# Design review: a minibinder against a YgiT-type zinc finger protein

Target, YgiT-type zinc finger protein: MNNKKYICPVCGYPELDEAPLIRREDNKNIYSYEKGAPTFVICPCCGTEFGFDDHDSAWEKLRKKWIENGAKWFDEIKKPKEWDFKEQLSNIEKINESE

Starting binder: NNLSEKEKEELEYEYGEELSEIMVKAKKGIGKKELIREVKSKISSKEYREVLSEKMLSRIEGTIERLQ

All structures and outcomes described here are computed predictions, plausible but untested by experiment.

## 1. Glu9Gly/Val24Leu

Glu9Gly/Val24Leu scored below the starting binder, which remained the parent sequence. In binder helix 1, Gly9 lost Glu9's faint contact with target Asn27. Val24 had rested against target Phe52 and His55, whereas Leu24 kept only His55, and binder Ser20 traded target Phe40 for His55. Poorer coverage of the phenylalanines may have outweighed a new salt bridge from binder Glu17 to target Arg24.

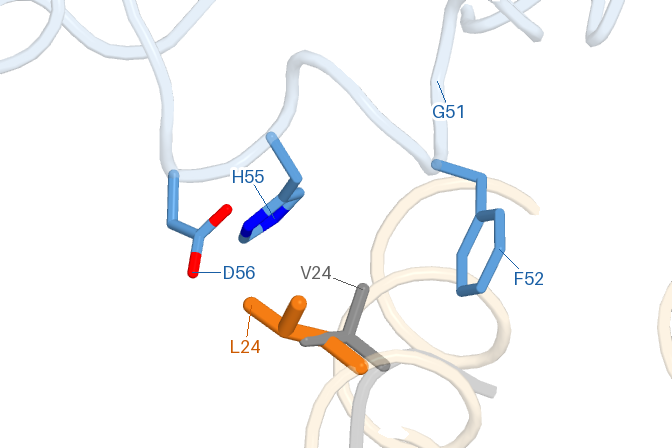
Val24Leu, with the old side chain in gray, the new one in orange, and target Gly51, Phe52, His55 and Asp56 in blue. Only one of the repeated predictions is pictured each time, with dashes for its possible hydrogen bonds; the discussion ignores those that don't recur across predictions.

## 2. Glu10Asp/Leu67Arg

Glu10Asp/Leu67Arg was predicted to diminish binding and was dropped. Binder Glu10 had no consistent partner, while Leu67, in helix 4, had lain against target Phe52. The variant could not be placed reliably, but putting a charge where leucine had covered an aromatic ring is a plausible cost.

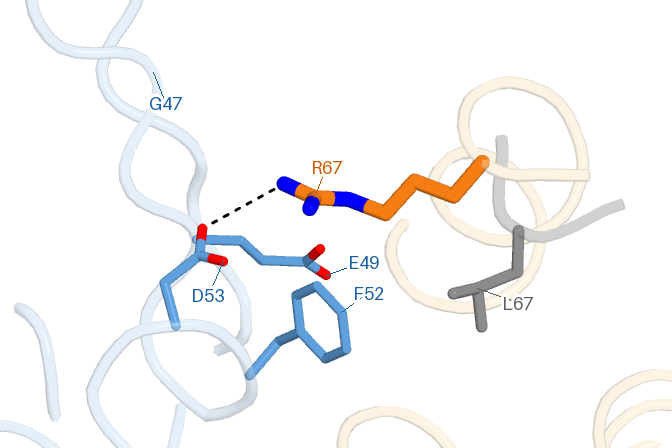
Leu67Arg beside target Glu49, Phe52 and Asp53.

## 3. Lys27Arg/Ile60Val

With Lys27Arg/Ile60Val, predicted affinity rose, and this variant became the parent sequence. Arg27 kept the lysine's contact with target Phe52 and added a salt bridge to target Asp53, while the smaller Val60 still met target Phe40. Elsewhere, binder Glu5 reached target Asn27 and binder Ser20 left Phe40. Arginine's ability to lie along a ring while reaching a carboxylate may explain the gain, although neither edit was tried alone.

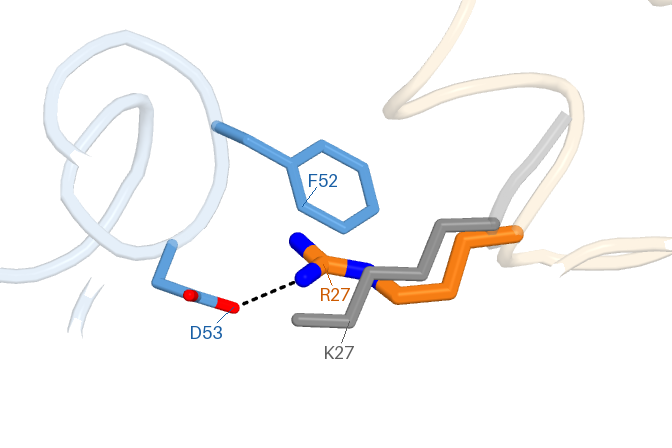
Lys27Arg with target Phe52 and Asp53.

## 4. Met23Leu/Thr63Arg

Met23Leu/Thr63Arg was predicted to boost binding, and both edits were carried forward. Leu23 touched target Phe40 and Phe52, as methionine had. Arg63 replaced threonine's hydrogen bond to target Glu49 with a salt bridge and lay against both Glu49 and Phe52. Binder Glu17 gained a hydrogen bond to target His55, while binder Leu67 slipped off Phe52. Pairing a charge beside the ring probably helped, but leucine may also have contributed.

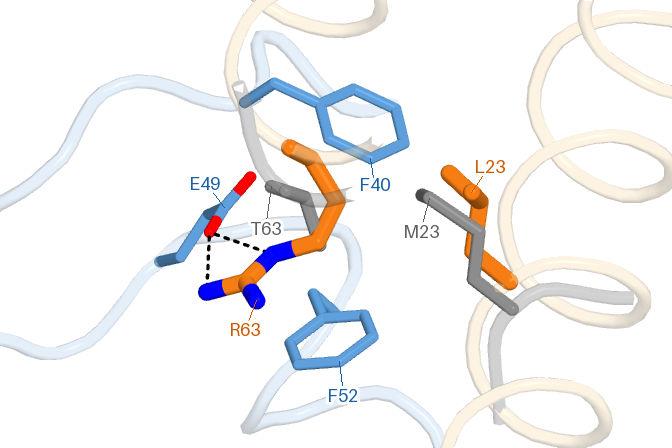
Met23Leu and Thr63Arg among target Phe40, Glu49 and Phe52.

## 5. Val60Trp

Val60Trp scored far below the parent sequence and was discarded. Valine had sat against target Phe40, and with tryptophan the model found no dependable arrangement. Since isoleucine and valine both fitted here, the indole was probably too bulky for the space between helix 4 and the target's ring.

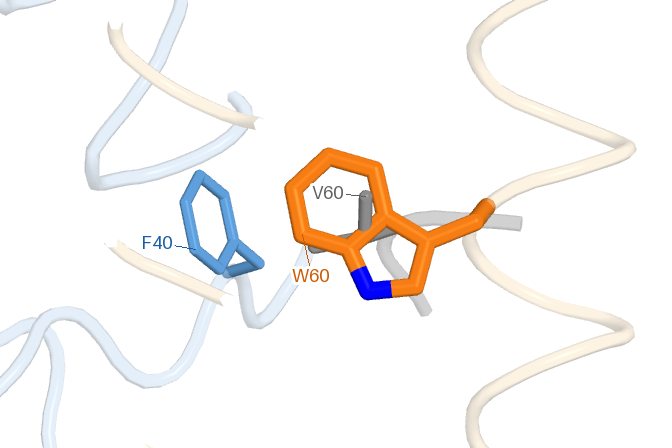
Val60Trp next to target Phe40.

## 6. Arg27Lys/Arg66Pro

Arg27Lys/Arg66Pro was much less likely to bind, by the model, and was set aside. Arg27 and Arg66 had formed salt bridges with target Asp53 and Glu49, respectively; the new contacts were uncertain. Lysine had not bridged to Asp53 in the starting binder, and proline, which lacks both a charge and a backbone amide hydrogen, may also have disturbed helix 4.

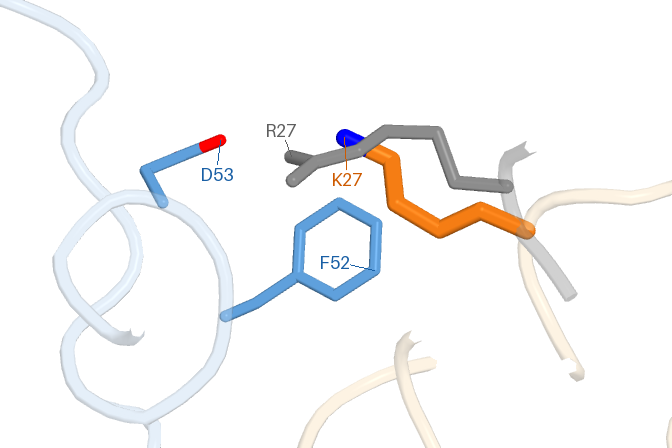
Arg27Lys near target Phe52 and Asp53, with the variant overlaid on the parent's pose.

## 7. Lys8Glu/Arg59His

Predicted affinity fell sharply with Lys8Glu/Arg59His, so the parent sequence stood. Lys8 had sat against the similarly charged target Arg24, making an acid look suitable. Arg59, however, had paired with target Glu18 while lying across target Phe40 and Val41. No trustworthy complex emerged, possibly because a short, mostly neutral histidine could not do both jobs.

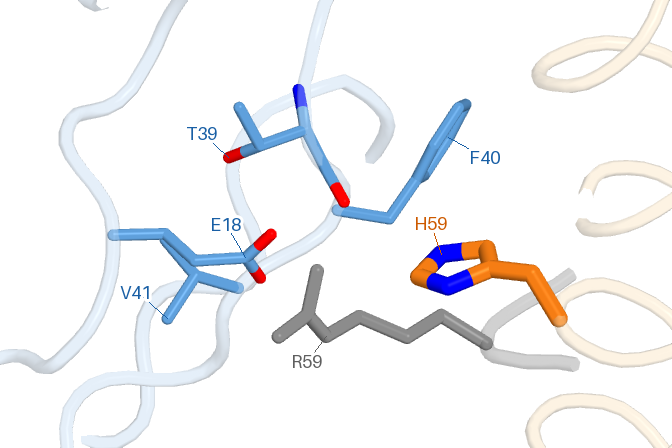
Arg59His with target Glu18, Thr39, Phe40 and Val41.

## 8. Glu9Trp/Val60Asp

Glu9Trp/Val60Asp was predicted to diminish binding greatly and was not kept. Glu9 had only grazed target Arg23 and Arg24, whereas Val60 had made a nonpolar contact with target Phe40. The variant's placement was unresolved. Burying aspartate against a ring is the likelier problem, though tryptophan could share the blame.

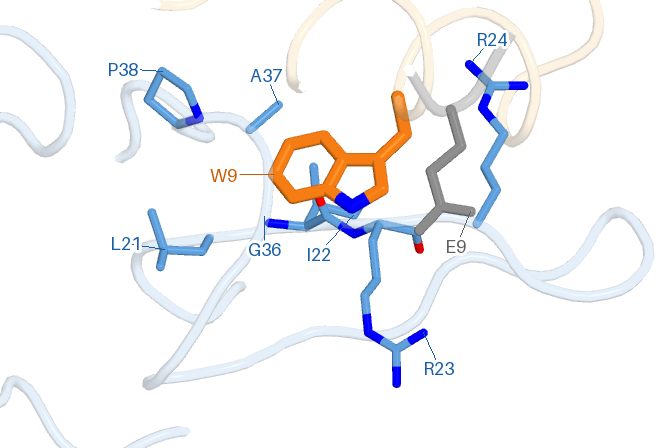
Glu9Trp near target Ile22, Arg23, Arg24 and Ala37, with the variant superimposed on the parent's pose.

## 9. Glu12Pro/Arg63Trp

Glu12Pro/Arg63Trp scored far below the parent sequence, which was retained. Glu12 had leaned on target Arg24, and Arg63 had engaged target Glu49 and Phe52. The model gave no reliable new contacts. Proline may have distorted helix 1, and tryptophan could not have supplied the salt bridge to Glu49.

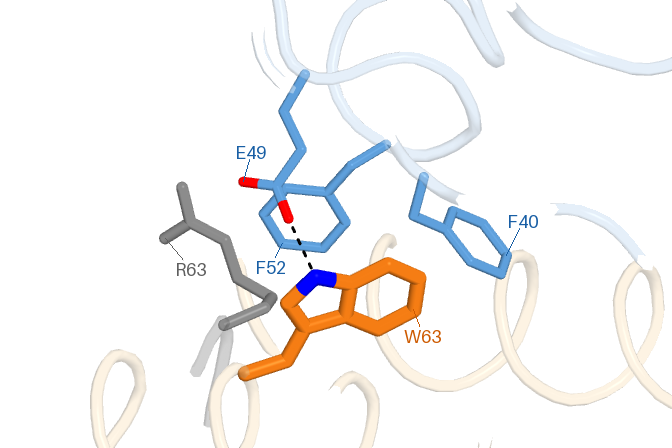
Arg63Trp beside target Phe40, Glu49 and Phe52.

## 10. Glu12Lys/Arg27Lys

For Glu12Lys/Arg27Lys, predicted affinity fell steeply, and the edits were dropped. Lys12 touched target Ala37 instead of target Arg24, perhaps repelled by the arginine. Lys27 stayed on target Phe52 but lost the salt bridge to target Asp53, suggesting that positive charge alone was not enough there. Binder Glu17 also lost its hydrogen bond to target His55.

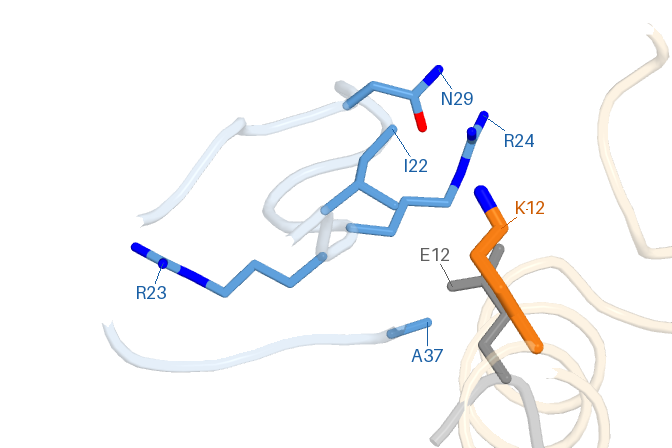
Glu12Lys among target Ile22, Arg23, Arg24 and Ala37.

## 11. Arg66Asp

Arg66Asp made the design less likely to bind, by the model, and was not carried forward. The salt bridge to target Glu49 disappeared, and aspartate found no lasting partner. Binder Glu17 also released target His55. New contacts from binder Glu10, Glu12 and Ser20 to target Arg24, Ile22 and Gly51, respectively, apparently did not make up for placing an acid near an acid.

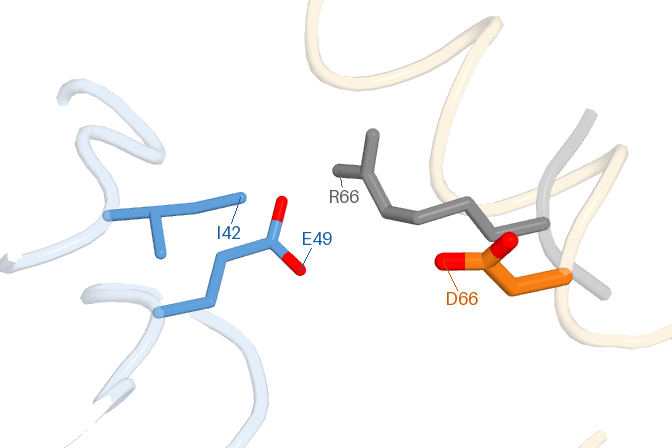
Arg66Asp with target Ile42 and Glu49.

## 12. Tyr13Phe/Ser20Thr

Tyr13Phe/Ser20Thr scored far below the parent sequence and was discarded. Without its hydroxyl, residue 13 no longer held contact with target Gly36. Ser20 had hydrogen-bonded to the backbone of target Gly51, but Thr20 rested on target Phe52 instead, and the bond from binder Glu17 to target His55 vanished. Threonine's extra methyl may have hindered a close approach to the backbone, though either edit could be responsible.

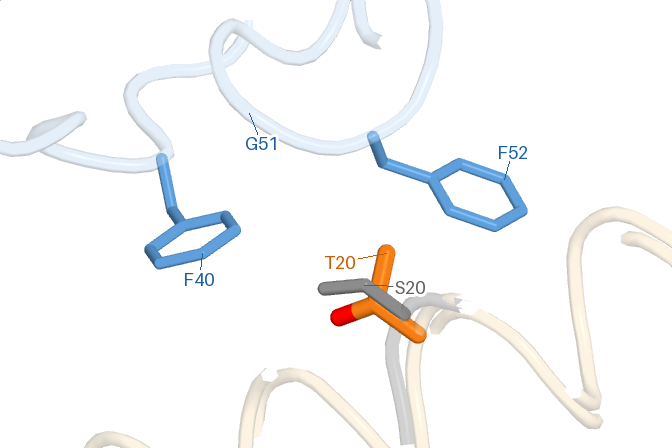
Ser20Thr near target Phe40, Gly51 and Phe52, with the old binder overlaid on the new pose.

## 13. Glu5Leu/Arg27Val

Glu5Leu/Arg27Val was predicted to diminish binding severely, leaving the parent sequence unchanged. Leu5 gave up glutamate's contact with target Asn27. Val27 still touched target Phe52 but could not pair with target Asp53, and binder Glu17 lost target His55. As with lysine, merely touching the ring from position 27 seemed insufficient.

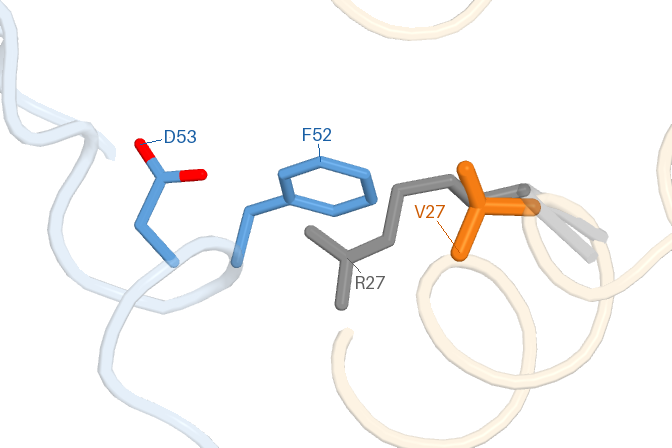
Arg27Val alongside target Phe52 and Asp53.

## 14. Glu9Lys/Leu23Gln

Glu9Lys/Leu23Gln brought a large fall in predicted affinity and was set aside. Lys9 lost glutamate's faint contacts with target Arg23 and Arg24. Leu23 had spanned target Phe40 and Phe52, whereas Gln23 reached only Phe52. Binder Glu12 gained target Ala37, and binder Glu17 lost target His55. A polar amide probably suited the aromatic patch poorly, and lysine may have been repelled by the arginines.

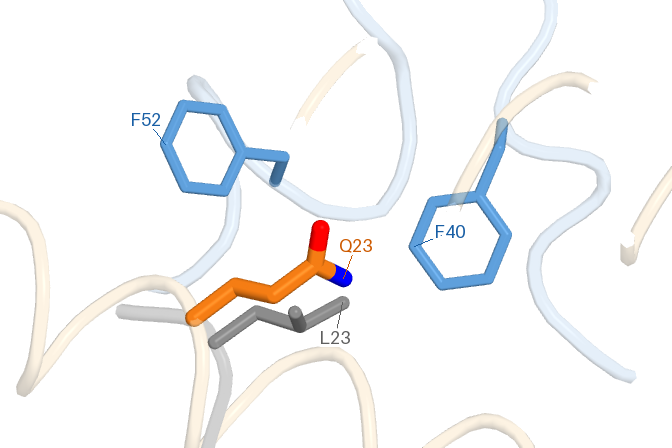
Leu23Gln with target Phe40 and Phe52.

## 15. Arg59Leu

By the model, Arg59Leu was far less likely to bind, so arginine stayed. It had joined a salt bridge to target Glu18 with packing against target Phe40 and Val41, and the leucine variant had no well-defined placement. Together with the histidine variant, this single edit suggests that the site needs arginine's reach and charge as well as nonpolar surface.

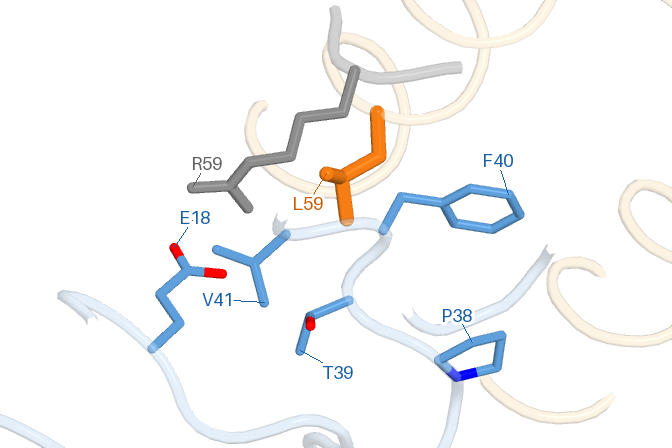
Arg59Leu near target Glu18, Thr39, Phe40 and Val41, with the variant set onto the parent's pose.

## 16. Val24Met/Arg63Phe

Val24Met/Arg63Phe scored far below the parent sequence and was dropped. Val24 had fitted against target Phe52 and His55, and Arg63 had paired with target Glu49. Although the new geometry was uncertain, phenylalanine could not preserve that pairing, and the longer methionine may have crowded valine's site.

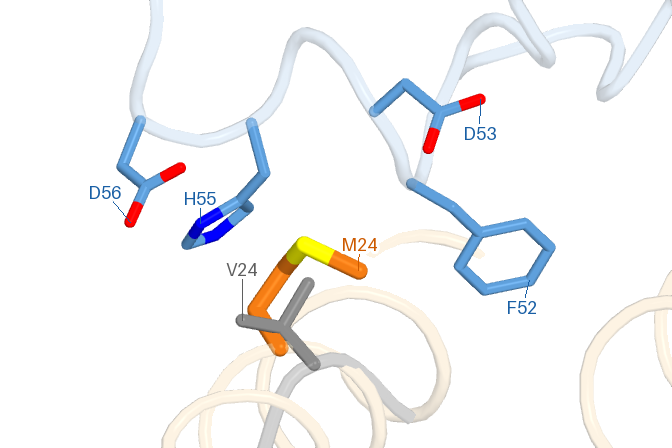
Val24Met beside target Phe52, Asp53, His55 and Asp56.

## 17. Leu52Pro/Arg63Lys

Predicted affinity fell heavily with Leu52Pro/Arg63Lys, and neither edit was kept. Binder Leu52, in a loop, had only brushed target Arg24, while Arg63 had engaged target Glu49 and Phe52. Lysine retained the charge, yet no credible complex resulted. The contacts do not settle whether lysine's shorter reach or proline's rigidity was the cause.

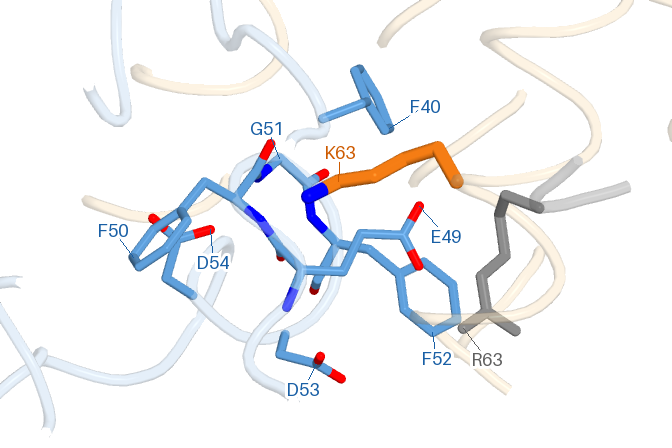
Arg63Lys near target Phe40, Glu49 and Phe52, with the variant overlaid on the parent's pose.

## 18. Glu12Phe

Glu12Phe was predicted to boost binding and joined the parent sequence. Where glutamate had touched only target Arg24, the ring lay against target Ile22, Arg23, Arg24 and Ala37. Binder Glu9 also reached target Glu25 and hydrogen-bonded to the backbone of target Asp26, despite their like charges. Broader packing along this strand probably outweighed that repulsion and the loss of the bond from binder Glu17 to target His55, which thus appeared dispensable.

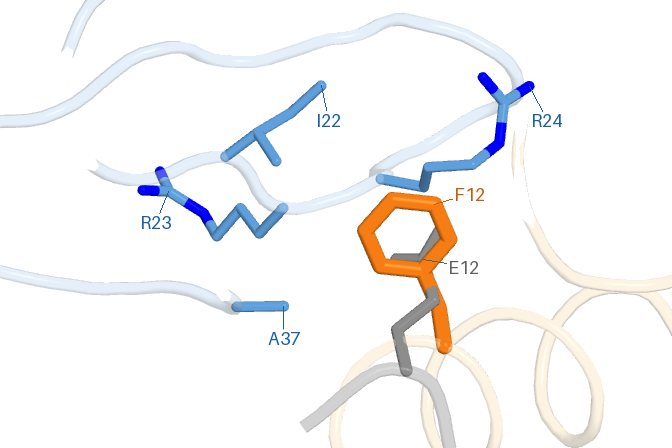
Glu12Phe among target Ile22, Arg23, Arg24 and Ala37.

## 19. Met56Phe/Arg63Met

Met56Phe/Arg63Met scored far below the new parent sequence and was discarded. Met56 had rested on target Phe40, and Arg63 on target Glu49 and Phe52. The model could not position the variant with confidence. Neutral Met63 could not form the salt bridge to Glu49, and a rigid ring at 56 may have crowded Phe40.

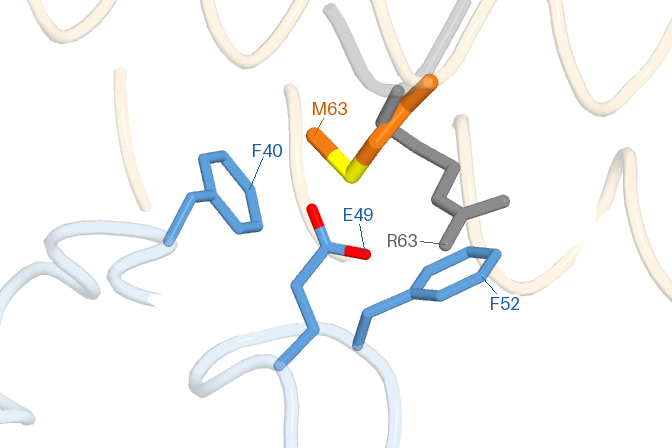
Arg63Met with target Phe40, Glu49 and Phe52.

## The best design and what the predictions favor

The best design carried Glu12Phe/Met23Leu/Lys27Arg/Ile60Val/Thr63Arg and scored far above the starting binder, with a confidently modelled interface.

Final binder: NNLSEKEKEELFYEYGEELSEILVKARKGIGKKELIREVKSKISSKEYREVLSEKMLSRVEGRIERLQ

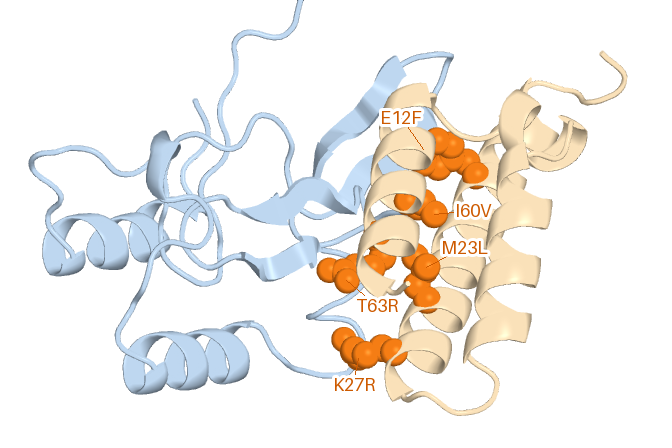
The whole final complex, with the target in pale blue, the binder in pale orange and side chains that differ from the start as orange spheres.

The predictions favor covering target Phe40 and Phe52 with moderately sized nonpolar side chains from helices 1 and 4: binder Leu23, Val24, Met56, Val60 and Leu67, the last of which touched Phe52 again in the final complex. They also favor phenylalanine at binder position 12, against the target strand from Ile22 to Arg24.

Around the aromatic patch, they favor arginine. Binder Arg59 paired with target Glu18, and binder Arg63 and Arg66 with target Glu49. Binder Arg27 bridged to target Asp53 in earlier parents but hydrogen-bonded to the backbone of target Phe52 in the final model. Binder Tyr13 and Ser20, facing target Gly36 and Gly51, also seem worth keeping, though they were only changed together.

Single edits argue against great bulk at binder position 60, a shorter, uncharged side chain at 59 and an acid at 66. Less conclusively, paired edits argue against polar or charged residues at 23, 60 and 67, longer side chains at 24, prolines in the contacting helices, and replacing Arg27 or Arg63, even with lysine.